# Side-chain changes in a minibinder against a 4Fe-4S ferredoxin-type domain

The target is a 4Fe-4S ferredoxin-type domain-containing protein.

Target sequence: MTKIKHFRDKCIGCAYCVEIAPEFWKMNMEDGRCDLVGSARNRSWFELEIFQDEVERNRKVAAICPGKCIRIETK

Starting binder: SQKLKEIIMKKNKIILKIVKILIENPGASKDSELGSKLEELFSQKKKVKEKILKEAPESKRKKFKKKFSLQQKVLEEQKNQ

The predicted pose of the binder on its target:
Amino acid sequence: MTKIKHFRDKCIGCAYCVEIAPEFWKMNMEDGRCDLVGSARNRSWFELEIFQDEVERNRKVAAICPGKCIRIETK
Amino acid sequence: SQKLKEIIMKKNKIILKIVKILIENPGASKDSELGSKLEELFSQKKKVKEKILKEAPESKRKKFKKKFSLQQKVLEEQKNQ
């Protein structure tokens, strides 16, 4: 089981995540931060379970994120 | 408002340009050409930030200021890598 976790409050709004993985990440024009589409909020984190074939693109997103606010967890 | 959303989108595009330069070019601030481009983009970002603060409802200004402070810190840290 693999989960994306997004600490949205640390997102600086560069939109690089949207460019790499547009089906998972959308820019929120109300505050200029990214949303993780379909995620559930857990305190300050927004979490989404993903399938194995969705992991690599989001691992790239996590690696390039300037705010270091995206984590990929596998159990 | 639609006007505020357009200004936010413009700022996000400027930030994306800065981030791409910094990630793709370690030491870009020391290069005369890229360093000048970065200074121009940071100046544009500051002007657009000021427009967002003018257009934003009073209730949102504190949140925008906090985000802009974080943006500046993160971008400066990236520039120094």

All structures and binding outcomes described here are computed, not measured.

## Round 1: lysine 60 to arginine

Changing lysine 60 to arginine, in the binder's third helix, lowers predicted affinity. Lys60 forms a salt bridge with target Glu30, whereas arginine hydrogen-bonds to that residue's backbone, and binder Phe64 loses its contact with target Asp31. Positive charge alone seems insufficient here. The starting design remains the parent sequence, the best so far, on which the next change is made.

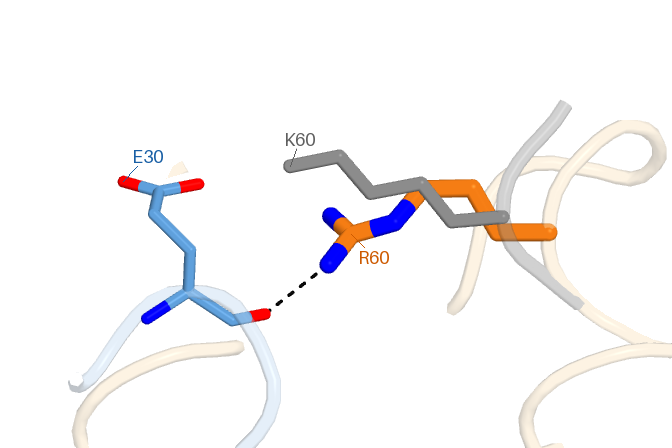
Lysine 60 (gray) to arginine (orange), with target Glu30 (blue). Only one of the repeated predictions is pictured each time, with dashes for its possible hydrogen bonds; some don't hold up in repeat predictions, and the text doesn't count them.

## Round 2: lysine 20 to tyrosine, valine 74 to phenylalanine

With lysine 20 changed to tyrosine in the first helix and valine 74 to phenylalanine in the third, the design is far less likely to bind, by the model. Lys20 lies against target Tyr16 and pairs with Glu19, while Val74 meets target Ile12 and Pro66. The variant cannot be placed reliably, so lost charge, added bulk or both could be responsible.

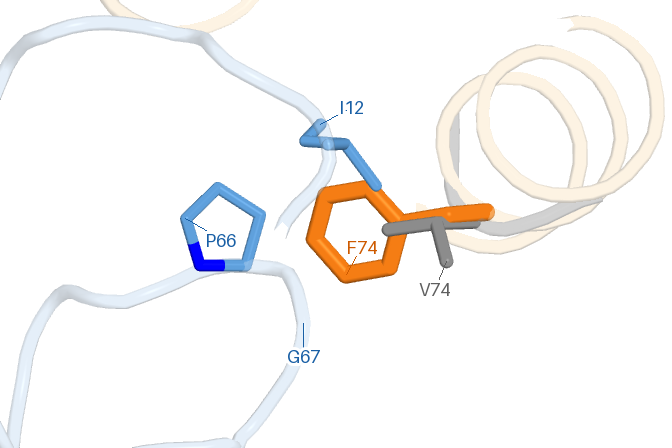
Valine 74 to phenylalanine, superimposed on the parent's pose, with target Ile12, Pro66 and Gly67.

## Round 3: leucine 70 to glutamate

The modelled interface deteriorates when leucine 70, in the third helix, changes to glutamate. Leucine rests against target Lys10 and Ile12, but glutamate finds no lasting partner, even in the lysine. This patch appears to favor nonpolar packing over a complementary charge.

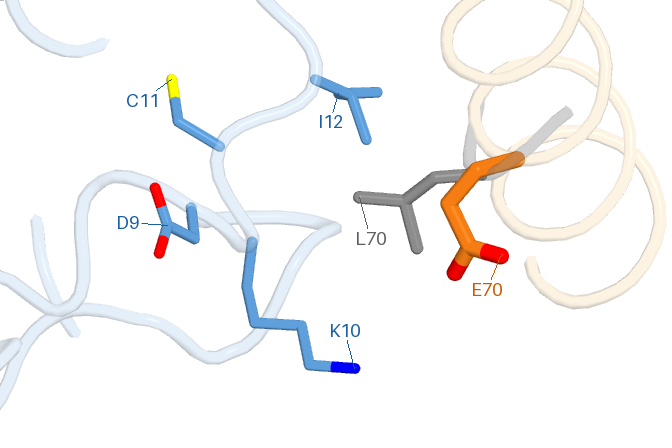
Leucine 70 to glutamate, with target Asp9, Lys10, Cys11 and Ile12.

## Round 4: phenylalanine 64 to arginine

Changing phenylalanine 64 to arginine, also in the third helix, makes predicted affinity much lower. The original ring lies against target Asp31. Arginine could in principle pair with that acid, but no dependable binding arrangement emerges, suggesting that the ring's fit matters more than charge.

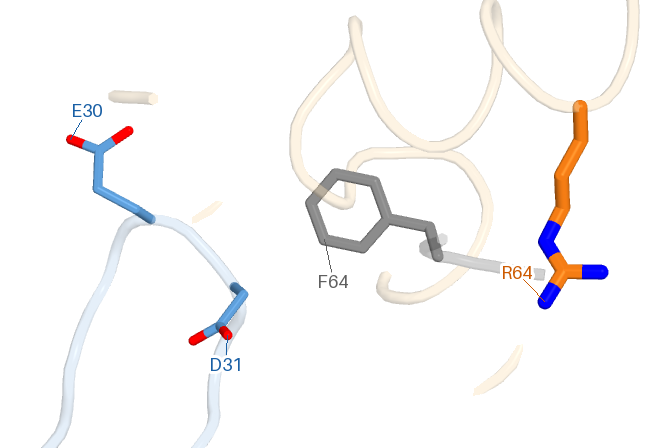
Phenylalanine 64 to arginine, superimposed on the parent's pose, with target Glu30 and Asp31.

## Round 5: lysine 65 to glutamate

Predicted affinity is essentially unchanged by changing lysine 65 to glutamate. Neither side chain engages the target from this third-helix position, which probably explains why charge reversal is tolerated. The parent sequence keeps lysine.

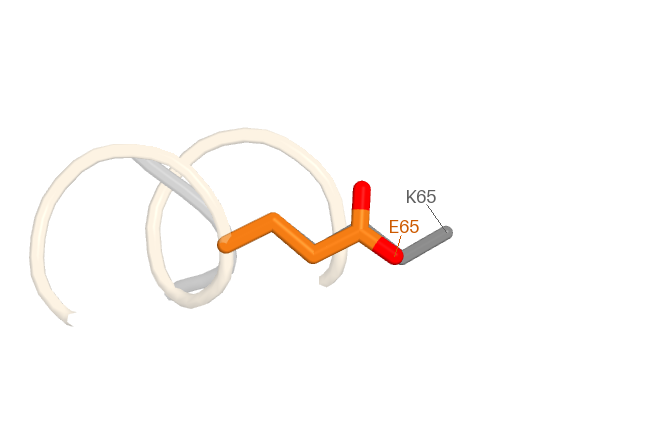
Lysine 65 to glutamate, with no target residue close enough to show.

## Round 6: leucine 16 to tryptophan

On changing leucine 16 to tryptophan, in the first helix, the modelled interface deteriorates sharply. Leucine sits against target Cys14 and Tyr16, whereas the variant's placement is uncertain. The large indole ring may not fit the available space.

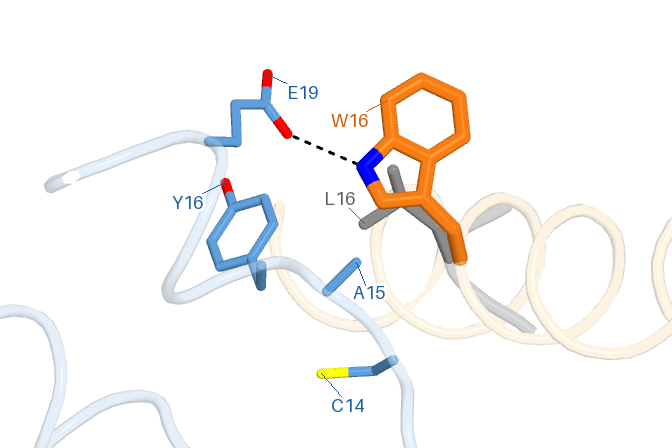
Leucine 16 to tryptophan, with target Cys14, Ala15, Tyr16 and Glu19.

## Round 7: leucine 16 to phenylalanine

Changing leucine 16 to phenylalanine leaves the design less likely to bind, by the model. The ring keeps target Cys14 and Tyr16 and also reaches Ala15 and Glu19. However, binder Lys20 loses its salt bridge to target Glu19, and binder Phe64 parts from target Asp31. Extra local packing seems to come at the expense of the wider fit.

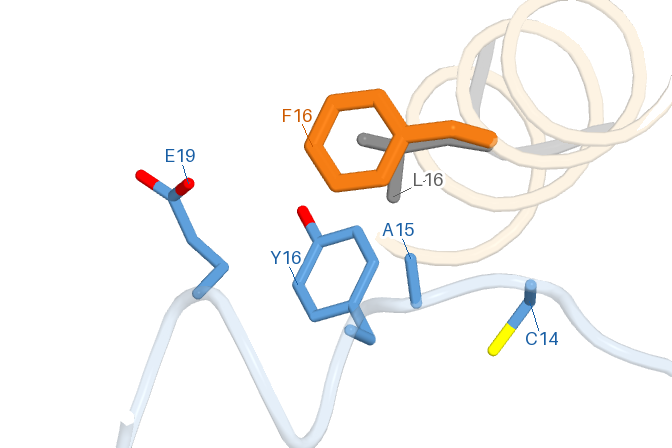
Leucine 16 to phenylalanine, with target Cys14, Ala15, Tyr16 and Glu19.

## Round 8: phenylalanine 64 to tyrosine

Predicted affinity is far lower after changing phenylalanine 64 to tyrosine. The contact with target Asp31 disappears, as does the salt bridge from binder Lys60 to target Glu30. Tyrosine adds only a hydroxyl, so together with the arginine result this suggests little tolerance for a longer, more polar side chain.

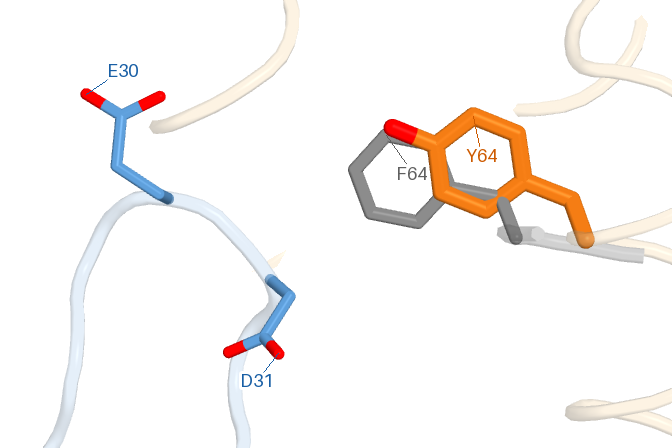
Phenylalanine 64 to tyrosine, with target Glu30 and Asp31.

## Round 9: lysine 10 to isoleucine, lysine 37 to glutamate

Changing the binder's lysine 10 to isoleucine and lysine 37 to glutamate leaves it about as likely to bind, by the model. These positions, in the first and second helices respectively, have no persistent target contact before or after. Neither change is kept.

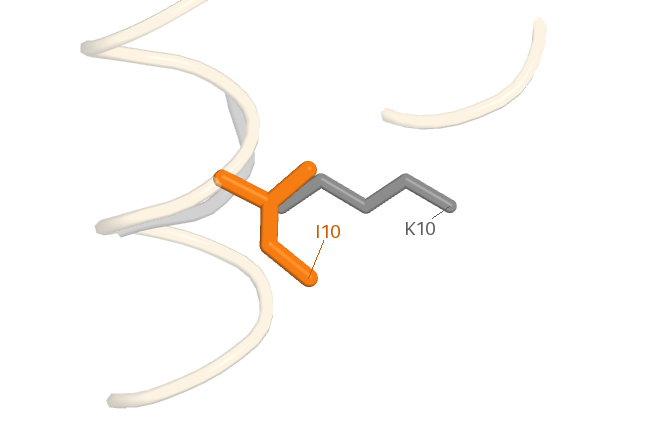
Binder lysine 10 to isoleucine, with no target residue close enough to show.

## Round 10: lysine 45 to alanine

Changing lysine 45 to alanine, in the second helix, gives higher predicted affinity. Neither residue consistently touches the target, so the contacts do not explain the gain. Alanine favors helices and might steady the fold, but that is conjecture. Ala45 enters the parent sequence.

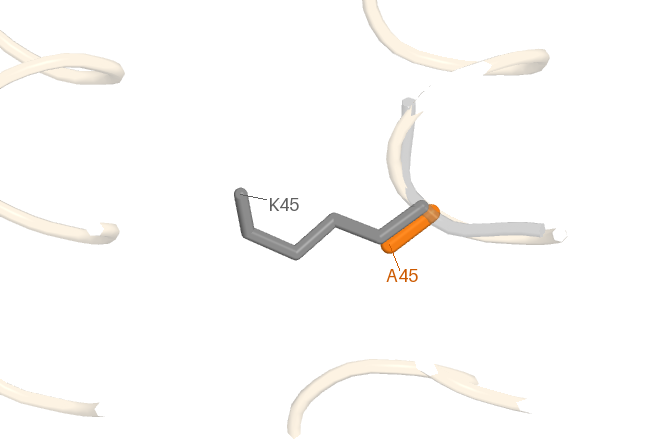
Lysine 45 to alanine, with no target residue close enough to show.

## Round 11: asparagine 12 to tryptophan

When asparagine 12, in the first helix, changes to tryptophan, the modelled interface deteriorates. Asparagine touches target Met27, and tryptophan extends that packing to Ala15 and Met29. The added contacts bring no net benefit, perhaps because so large a ring hinders the helix's close approach.

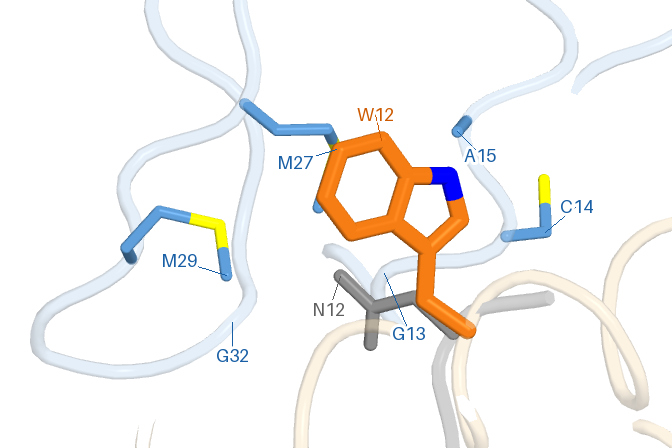
Asparagine 12 to tryptophan, with target residues including Ala15, Met27 and Met29.

## Round 12: leucine 16 to methionine

Changing leucine 16 to methionine lowers predicted affinity. Methionine touches target Ala15 in place of Cys14 and Tyr16. Since both aromatic replacements also fare worse, the site seems to prefer leucine's compact, branched shape to hydrophobicity in general.

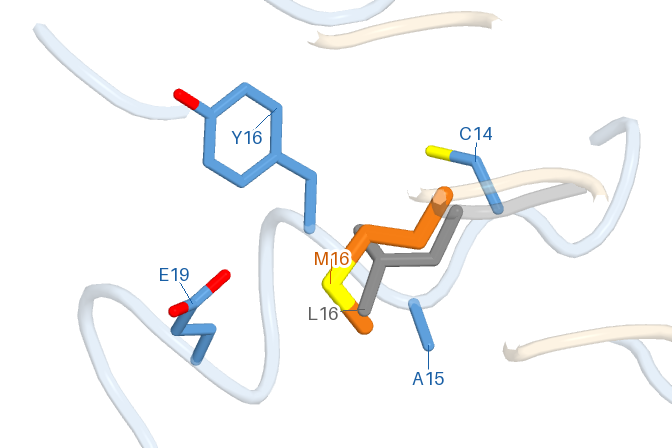
Leucine 16 to methionine, with target Cys14, Ala15, Tyr16 and Glu19.

## Round 13: lysine 60 to glutamate

With lysine 60 changed to glutamate, the design is less likely to bind, by the model. The salt bridge to target Glu30 is lost and nothing replaces it. Arginine also gives up this pairing, which points to the bridge itself as lysine's contribution.

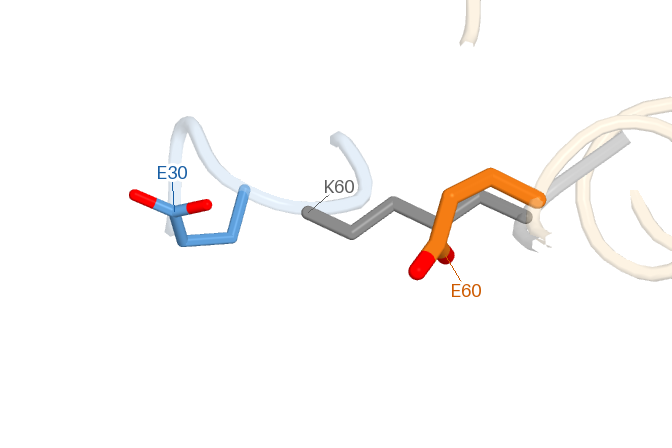
Lysine 60 to glutamate, with target Glu30.

## Round 14: lysine 67 to glutamate

The modelled interface deteriorates on changing lysine 67 to glutamate in the third helix. Lysine hydrogen-bonds to the backbone of target Asp31 and Gly32 and lies along Arg33. Glutamate gains a salt bridge to Arg33, but forfeits those hydrogen bonds and brings negative charge near Asp31. Binder Leu16 and Leu70 also lose touch with target Cys14 and Ile12, respectively. The new ion pair apparently cannot repay these costs.

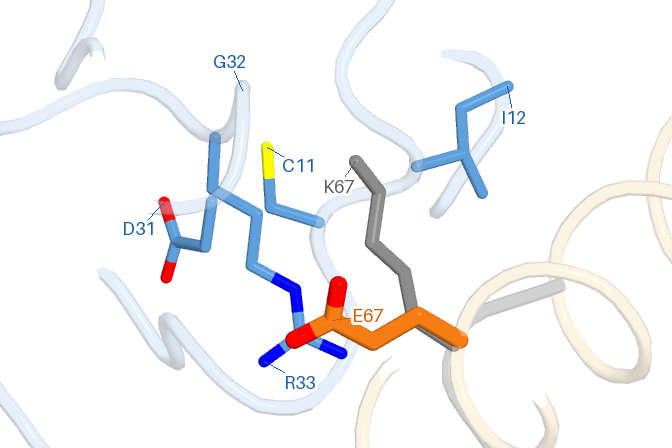
Lysine 67 to glutamate, with target residues including Asp31, Gly32 and Arg33.

## Round 15: asparagine 12 to serine

When asparagine 12 changes to serine, the modelled interface improves. Where asparagine leans on target Met27, serine hydrogen-bonds to the backbone of target Gly13, although binder Leu16 loses contact with target Cys14. A small polar group seems to suit this position, consistent with the tryptophan result. Ser12 joins Ala45 in the parent sequence.

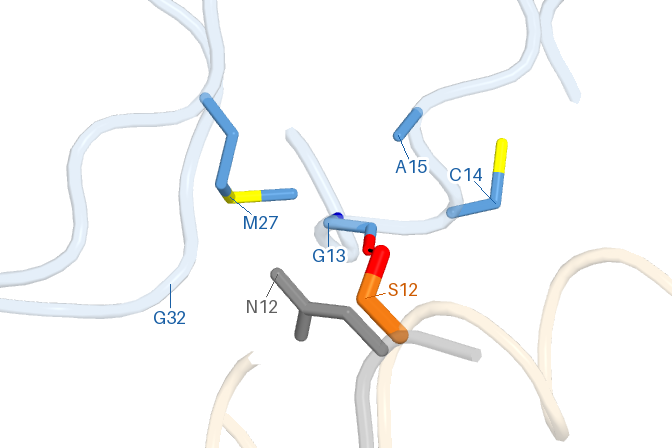
Asparagine 12 to serine, with target residues including Gly13, Cys14 and Met27.

## Round 16: isoleucine 7 to leucine

Changing isoleucine 7 to leucine, in the first helix, leaves predicted affinity about level. Neither isomer holds a contact with the target. Binder Ser12 picks up packing against target Met27 without evident benefit, and the parent sequence keeps Ile7.

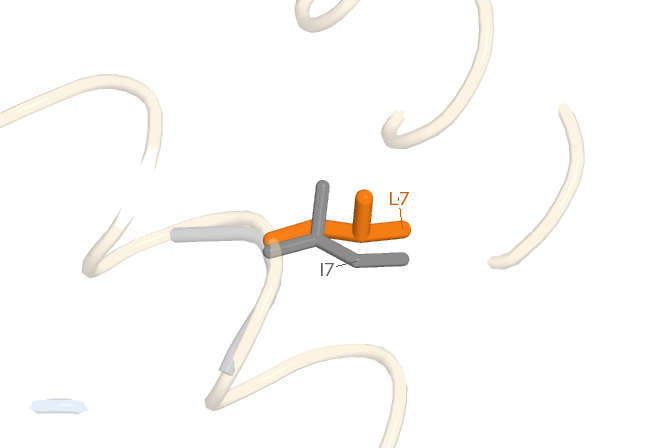
Isoleucine 7 to leucine, with no target residue close enough to show.

## Round 17: isoleucine 23 to glutamine, glutamine 78 to leucine

With isoleucine 23 changed to glutamine in the first helix and glutamine 78 to leucine in the third, the design is more likely to bind, by the model. Position 23 trades packing against target Tyr16 and Ile64 for a hydrogen bond to the Ile64 backbone. Position 78 only grazes target Pro66 in either form, and binder Leu75 loses contact with target Ile12. The hydrogen bond may contribute, but the effects of the two changes cannot be separated. Both are kept.

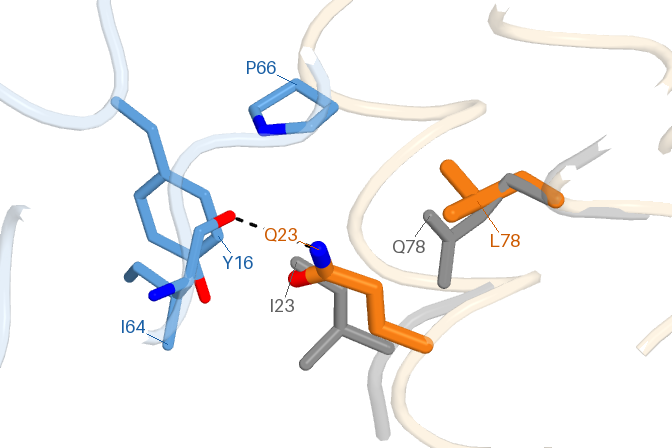
Isoleucine 23 to glutamine and glutamine 78 to leucine, with target Tyr16, Ile64 and Pro66.

## The resulting design

The best design carries Ser12, Gln23, Ala45 and Leu78. Its predicted affinity is far higher than that of the starting binder, and its interface is modelled with confidence.

Final binder: SQKLKEIIMKKSKIILKIVKILQENPGASKDSELGSKLEELFSQAKKVKEKILKEAPESKRKKFKKKFSLQQKVLEELKNQ

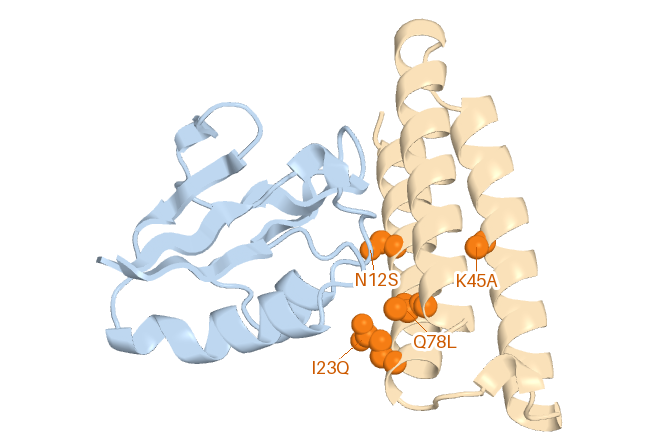
The whole final complex, with the target pale blue, the binder pale orange and side chains that differ from the start as orange spheres.

## What the predictions favor

The binder's first and third helices carry the modelled interface. The predictions favor moderately sized aliphatic side chains for packing: Leu16 against target Tyr16, and Leu70 against target Lys10 and Ile12. Binder Met9, Ile15, Val19 and Val74 extend this surface over target Met29, Cys14 and Pro66, though none is varied alone. Against target Asp31, binder position 64 strongly prefers phenylalanine to tyrosine or arginine.

Lysines suit the target's acidic sites. Binder Lys5 and Lys60 pair with target Glu30, binder Lys20 pairs with target Glu19, and binder Lys67 reaches the backbone of target Asp31 and Gly32. The favored design also bonds to the target backbone through neutral polar groups, with the small Ser12 meeting target Gly13 and Gln23, whose individual value is less certain, meeting target Ile64.

The predictions disfavor bulky rings at binder positions 12 and 16, methionine at 16, arginine at 60, glutamate at 60, 67 or 70, and the joint aromatic replacement of 20 and 74. An added contact or salt bridge is best judged by what it displaces elsewhere in the interface.